# Antibody substitutions against a helix-turn-helix protein

The target is a DNA-binding helix-turn-helix protein from Eubacteriales.

Target sequence: MALTIQERLKDLRVERGLTLGQLAEQTHLSKSALGSYEADDFKDISHYALIRLAKFYGVTADYLLGLA

Starting antibody Fv, numbered sequentially along each chain: VH: QVQLVQSGAEVKKPGSSVKVSCKASGYTFTDAVMSWVRQAPGQGLEYLGYIDLDVLVPNYNDKFKGRVTITADKSTSTAYMELSSLRSEDTAVYYCARRDVRPGRPQTEVWGQGTMVTVSS VL: DVVMTQSPLSLPVTLGQPASISCRSSQSSLDRVLQMYRYWFQQRPGQSPRRLIYKVSNRDSGVPDRFSGSGSGTDFTLKISRVEAEDVGVYYCMQILEGQYTFGQGTKLEIK

Folding the sequences together gives this model.
């Protein structure tokens, strides 16, 4: 099965070996927001956060969204 | 061509420290995690820690926390592992390994040639 | 502390026959993403380790397709469909969890 958006975000962070706090520091997003984006329940991710995460990880927004 | 070249073998006395270097060539240094693994003679693999080569934050095996320090220098594409308060049971081959963290593509992992560290009185 | 239990520890195999090595993680209750960080390594005599399988079932570049990985939950397996002479060596499973890499004890594969 393809990974969900939440699972892709968690995978990218865990692959880098980063805590949520370390990711927050690097992306200038709040730790609590980042935790929410990775949670299984329904969450919206702002386009602002999506852009910052895509740039930090060096991936396309399409990859994060599961469209690629 | 991706390569990791480690510093040469060392003979150390108990209580001293050793610092092993691992120089990367043939690829972008910062797209990876560099891990350190050792192997005592005739034994299995044992993890020491790793460092994210972009943000330079290390993580350590809890067993070695306090004795191991892992660092990297982006300008020289070199990672380092320092083990202090050496004991005879630290005699081992020490390996660096670079794991590519780029998503959406087949991942690769490259290992250095190993550095023999012998701790004897 | 996570323990990775490998079975068997010694594996004599006739050339051309299949081989199977299993690994069990003592950590239960991992979510689907965290269960993905399961790996297999080969160490031929006198050489550095080489990764064969990453994220349960993906072969590293250059690894022959006779090697395959599978698993779910606490259990994962490396299979060699047809053992060749160059497959002699020690095989290690490994899991990454919360920044901690845990290796199995190793399985020595020999041609009998």

All structures and binding effects described here are computed, not measured.

## 1. Heavy V33L/D52R

In the starting design, our first parent, heavy V33 rests against target R16 and heavy D52 forms a salt bridge with it. The mutant is predicted to be harmful and is dropped. Heavy L33 still meets that arginine, but heavy R52 lies against target L18, and the bridges from heavy D54 to target R16 and heavy R99 to target E15 also disappear. Placing a positive charge beside an arginine is a plausible cause.

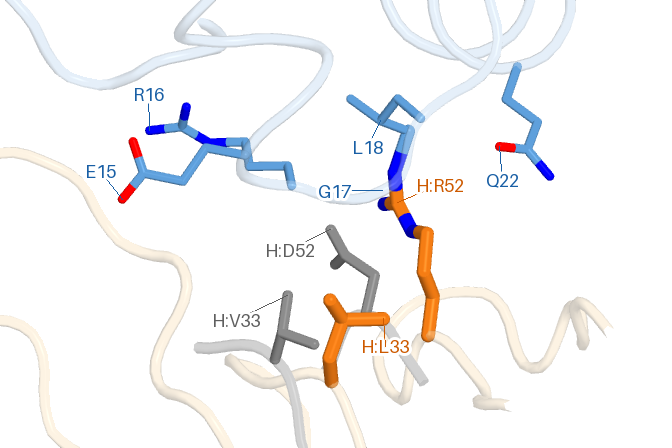
Heavy V33L/D52R near target R16 and L18, with old side chains gray, new ones orange and target residues blue. Only one of the repeated predictions is pictured each time, with dashes for its possible hydrogen bonds; the discussion ignores those that don't recur across predictions.

## 2. Light V33L/M36H/Y37M

Light V33 sits against target E7, K10 and D11, and light M36 against target L3. Light Y37 touches target V14 and hydrogen-bonds to both the side chain and backbone of target D11. The modelled interface deteriorates, so the parent stays. Light L33 misses target E7, while light H36 and M37 only graze target M1 and D11, respectively. Methionine cannot replace tyrosine's hydrogen bonds, which probably contributes.

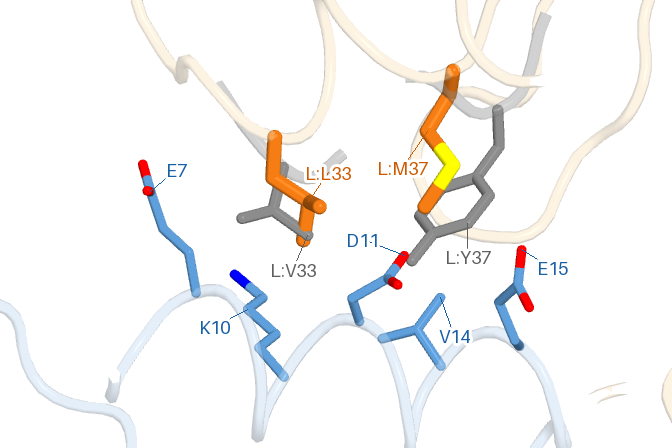
Light V33L/Y37M beside target E7, K10, D11 and V14.

## 3. Heavy V57H, light M36T/Y37K

Heavy V57 contacts target Q22, light M36 target L3, and light Y37 target D11 and V14. These substitutions are predicted to be very harmful. The mutant cannot be placed reliably on the target, leaving no contacts to explain the loss.

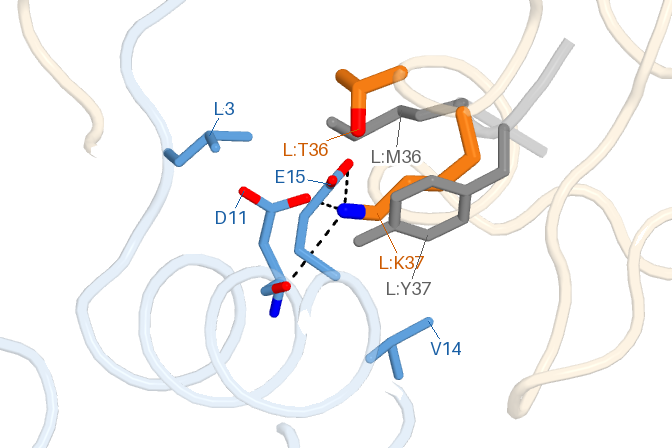
Light M36T/Y37K with target L3, D11 and V14.

## 4. Heavy V57G, light R32S/Y37R

Heavy V57, on target Q22, and light Y37, on target D11, now change alongside light R32, which pairs with target E7. The modelled interface deteriorates sharply. No trustworthy binding arrangement emerges, so I can only suspect that disturbing three contact points together costs too much.

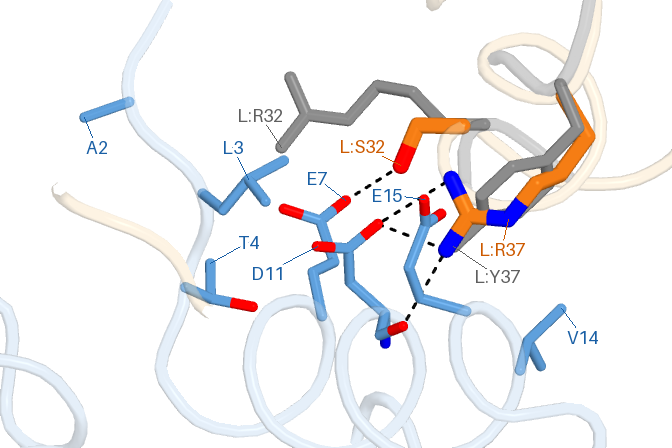
Light R32S/Y37R with target E7, D11 and V14.

## 5. Heavy D52N/V55P, light L34G

Heavy D52 bridges to target R16, heavy V55 lies on target Q26 and F56, and light L34 leans on target K10. The combination is predicted to be harmless but offers no gain, and the parent stays. Heavy N52 hydrogen-bonds to the backbone of target R16, and heavy P55 keeps the valine's partners. Light G34 loses steady contact, heavy D54 its salt bridge, and light Y37 its backbone bond. The new hydrogen bond may offset these losses.

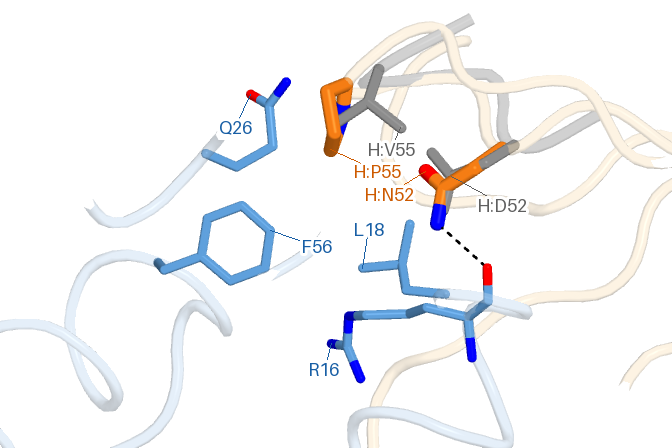
Heavy D52N/V55P near target R16, Q26 and F56.

## 6. Heavy D52N/D100P

Heavy D52 pairs with target R16, whereas heavy D100 has no stable partner on the target. The modelled interface improves, and this mutant becomes the parent. Heavy N52 bonds to the backbone of target R16 and contacts target L18, although heavy D54 loses its bridge. Heavy P100 merely brushes target E15. Proline may stiffen the loop, or removing an acid near that glutamate may help, but neither substitution is tested alone.

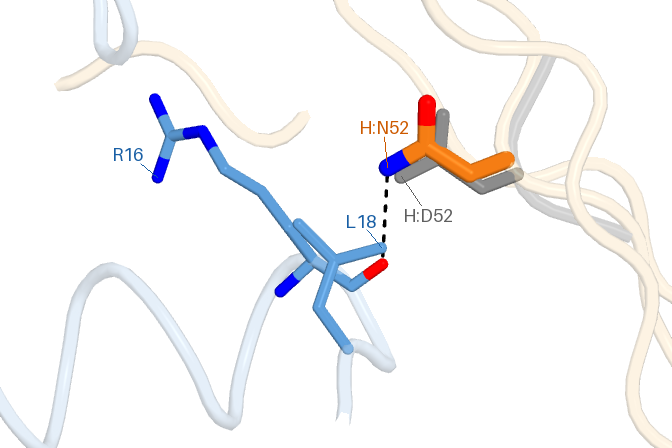
Heavy D52N beside target R16 and L18.

## 7. Heavy Y50N/P58Y/P100M

Heavy Y50 covers target G17 and bonds to its backbone, while heavy P58 and P100 skim target Q22 and E15, respectively. Replacing them is predicted to be harmful. Heavy N50 hardly reaches the glycine, and heavy M100 makes no lasting contact. New hydrogen bonds, from the heavy Y58 backbone to target Q22 and from heavy N59 to the target G17 backbone, do not compensate. Glycine leaves room for a ring to lie close, so losing heavy Y50 may be the main cost.

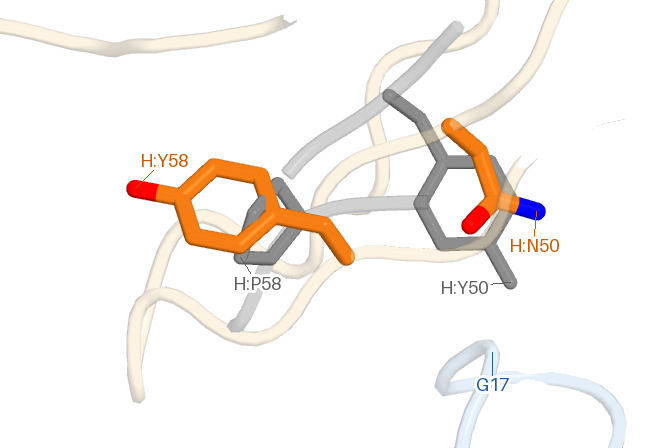
Heavy Y50N/P58Y around target G17.

## 8. Light V33Y/Y37H

Light V33 nestles against target E7, K10 and D11. Light Y37 bonds twice to target D11 and, in this parent, touches target V14 and E15. The modelled interface deteriorates badly. Light Y33 trades target E7 for V14, light H37 bonds only to the side chain of target D11, and light L34 leaves target K10. The bulky ring at light 33 may displace the loop along the helix.

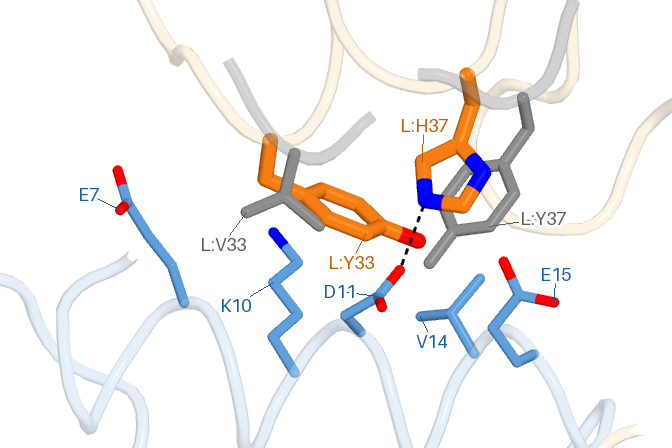
Light V33Y/Y37H against target E7, K10, D11 and V14.

## 9. Heavy V55Y, light Y37L

Heavy V55 meets target Q26 and F56, and light Y37 spans target D11, V14 and E15. This pair is predicted to be harmful. Heavy Y55 adds contact with target L18, but light L37 retains only target V14. Leucine offers aspartate no hydrogen-bond donor, a loss that likely outweighs the extra packing.

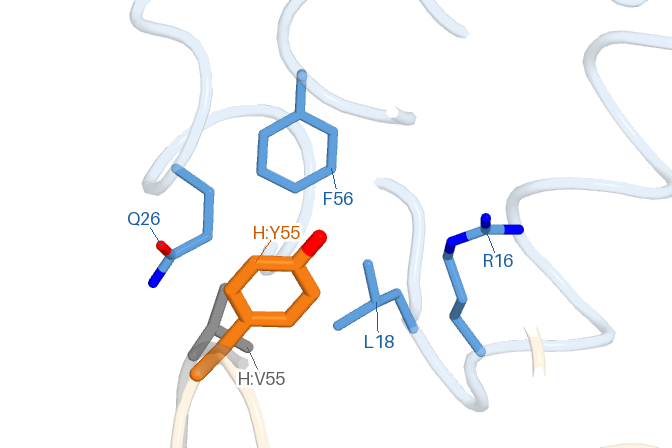
Heavy V55Y among target L18, Q26 and F56.

## 10. Heavy V55N/P58N, light R32K

Heavy V55 rests on target Q26 and F56, and heavy P58 grazes target Q22. Light R32 bridges to target E7 and bonds to the target A2 backbone. A large deterioration of the modelled interface follows. Heavy N55 makes only glancing contacts, heavy N58 has none that persist, and light K32 keeps just the bridge. A polar amide probably suits the greasy patch of target L18 and F56 poorly.

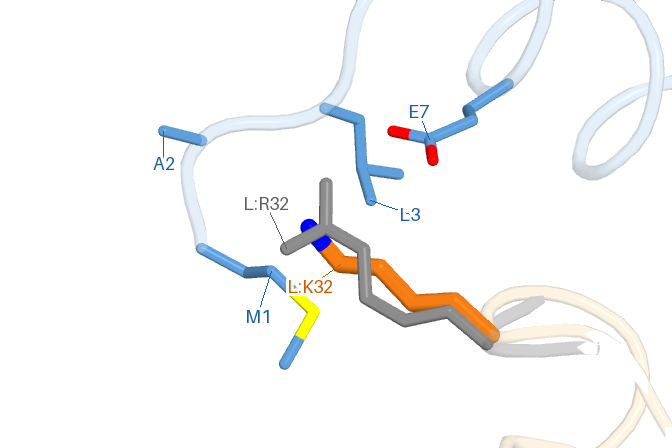
Light R32K near target A2 and E7.

## 11. Heavy R99K, light R32K/K55R

Heavy R99 bonds to the target E15 backbone, light R32 holds target A2 and E7, and light K55 bridges target D11 and E15. Although every charge is conserved, the mutant is predicted to be harmful. Heavy K99 adds a bridge to target E15, and light R55 keeps both of the lysine's. Light K32 still pairs with target E7 and gains packing there and on target L3, but loses the backbone bond. These contacts do not clearly explain the result.

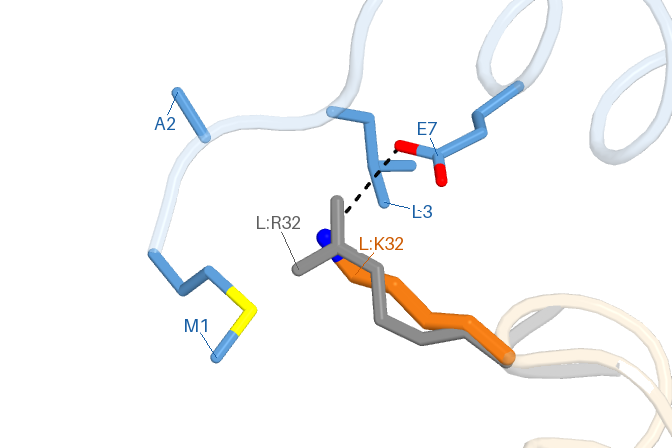
Light R32K with target A2, L3 and E7.

## 12. Heavy V33I/P58A, light Y37H

Heavy V33 touches target R16, heavy P58 skims target Q22, and light Y37 engages target D11, V14 and E15. Together the substitutions are predicted to be helpful, and all are carried forward. Each keeps its partners, though light H37 bonds only to the side chain of target D11. Heavy V57 now reaches target L18, and heavy N59 hydrogen-bonds to target Q22 and the target G17 backbone. Removing the proline may let its neighbours settle closer. Since histidine is accommodated here, light V33Y looks the likelier culprit in mutant 8.

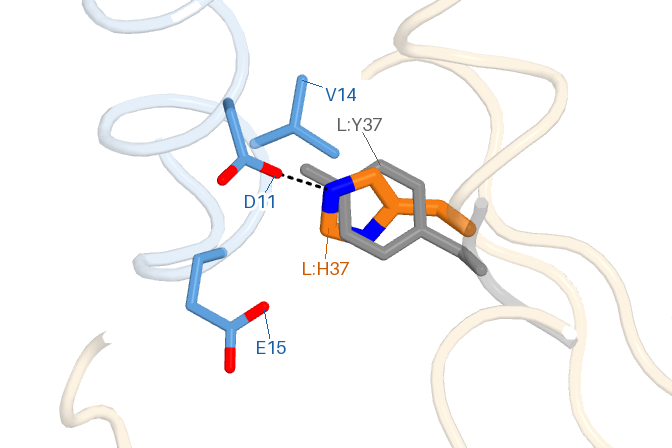
Light Y37H beside target D11, V14 and E15.

## 13. Heavy V101Y, light I96Q/G99A

Heavy V101 lies against target E15 and R16, light I96 brushes target V14, and light G99 has no steady contact. The modelled interface improves, giving a new parent. Heavy Y101 keeps the valine's partners, light Q96 presses on target V14 and bonds to its backbone, and light A99 just reaches target T19. Heavy R99 loses a bridge to target E15 that the preceding parent had. The added hydrogen bond and the broader aromatic surface could both contribute.

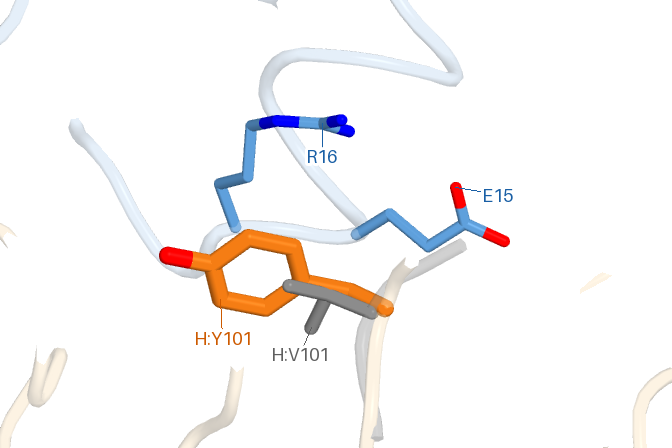
Heavy V101Y against target E15 and R16.

## 14. Heavy Y101F, light R32L/K55N

Heavy Y101 covers target E15 and R16, light R32 holds target A2 and E7, and light K55 pairs with target D11 and E15. The modelled interface fares about the same, and the parent is retained. Heavy F101 preserves the packing, suggesting the hydroxyl is dispensable. Both light positions lose their salt bridges, but heavy R102 now bridges to target D11 and contacts target E15, perhaps compensating.

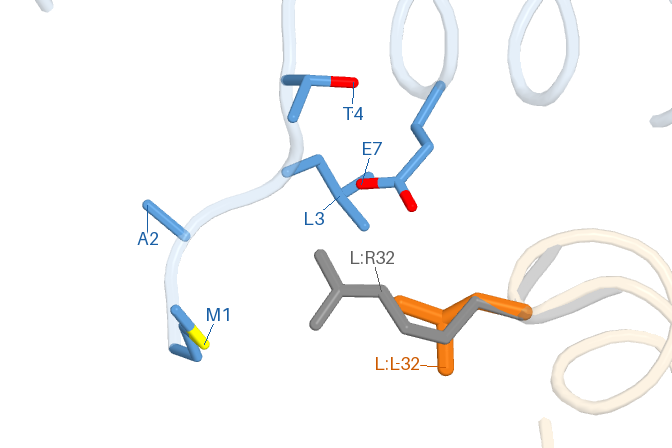
Light R32L near target L3 and E7.

## 15. Heavy N52Y/Y101D, light A99L

Heavy N52 bonds to the target R16 backbone, heavy Y101 lies over target E15 and R16, and light A99 grazes target T19. The mutant is predicted to be severely harmful. Heavy Y52 exchanges the hydrogen bond for packing against target R16 and L18, and heavy V55 leaves target F56. Heavy D101 makes only a bond from its backbone to target R16, while light L99 settles on target T19. Crowding at heavy 52 and an acid replacing the ring near target E15 are both plausible causes.

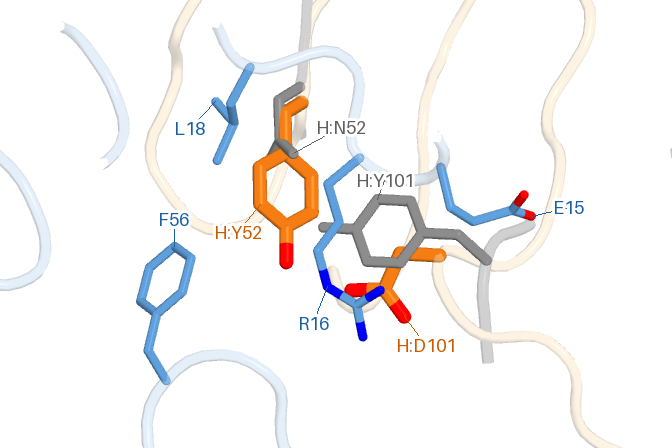
Heavy N52Y/Y101D with target E15, R16, L18 and F56.

## What this target wants from a binder

The best design is mutant 13, which carries heavy V33I/D52N/P58A/D100P/V101Y and light Y37H/I96Q/G99A. Its interface is confidently modelled and predicted to be far better than the starting one.

Final sequence: VH: QVQLVQSGAEVKKPGSSVKVSCKASGYTFTDAIMSWVRQAPGQGLEYLGYINLDVLVANYNDKFKGRVTITADKSTSTAYMELSSLRSEDTAVYYCARRPYRPGRPQTEVWGQGTMVTVSS VL: DVVMTQSPLSLPVTLGQPASISCRSSQSSLDRVLQMHRYWFQQRPGQSPRRLIYKVSNRDSGVPDRFSGSGSGTDFTLKISRVEAEDVGVYYCMQQLEAQYTFGQGTKLEIK

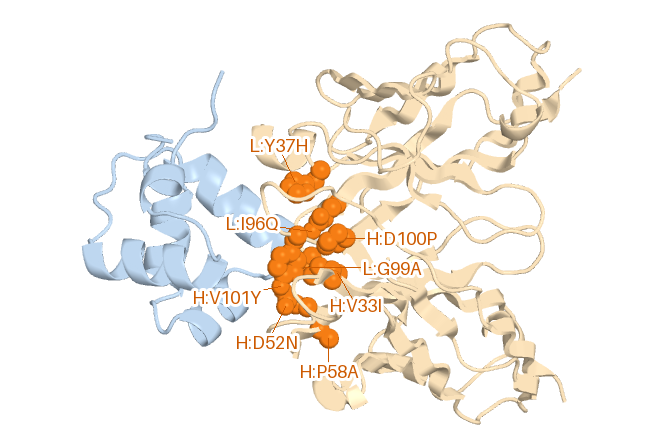
The final complex, with the target pale blue, the binder pale orange and side chains that differ from the start as orange spheres.

The predictions favor hydrogen bonds to the target backbone where its helix ends in a loop: light Q96 to target V14, heavy N52 to target R16, and heavy Y50 and N59 to target G17. Around these they favor nonpolar packing, with heavy I33 on target R16, an aromatic ring at heavy 101 over target E15 and R16, and compact side chains at heavy 55 and 57 by target F56 and L18.

Along the charged helix, they favor a small hydrophobic residue at light 33 and a hydrogen-bonding ring, histidine or tyrosine, at light 37 facing target D11. Light D31 and E98 pair with target K10, the latter also with target R13. Light R32 and K55 meet the target's acids, though their bridges appear replaceable when others form.

The models disfavor mutants with bulky residues at heavy 52 or light 33, asparagine at heavy 50 or 55, an acid at heavy 101, or no ring at light 37. Because every substitution comes with others, each of these preferences remains an inference.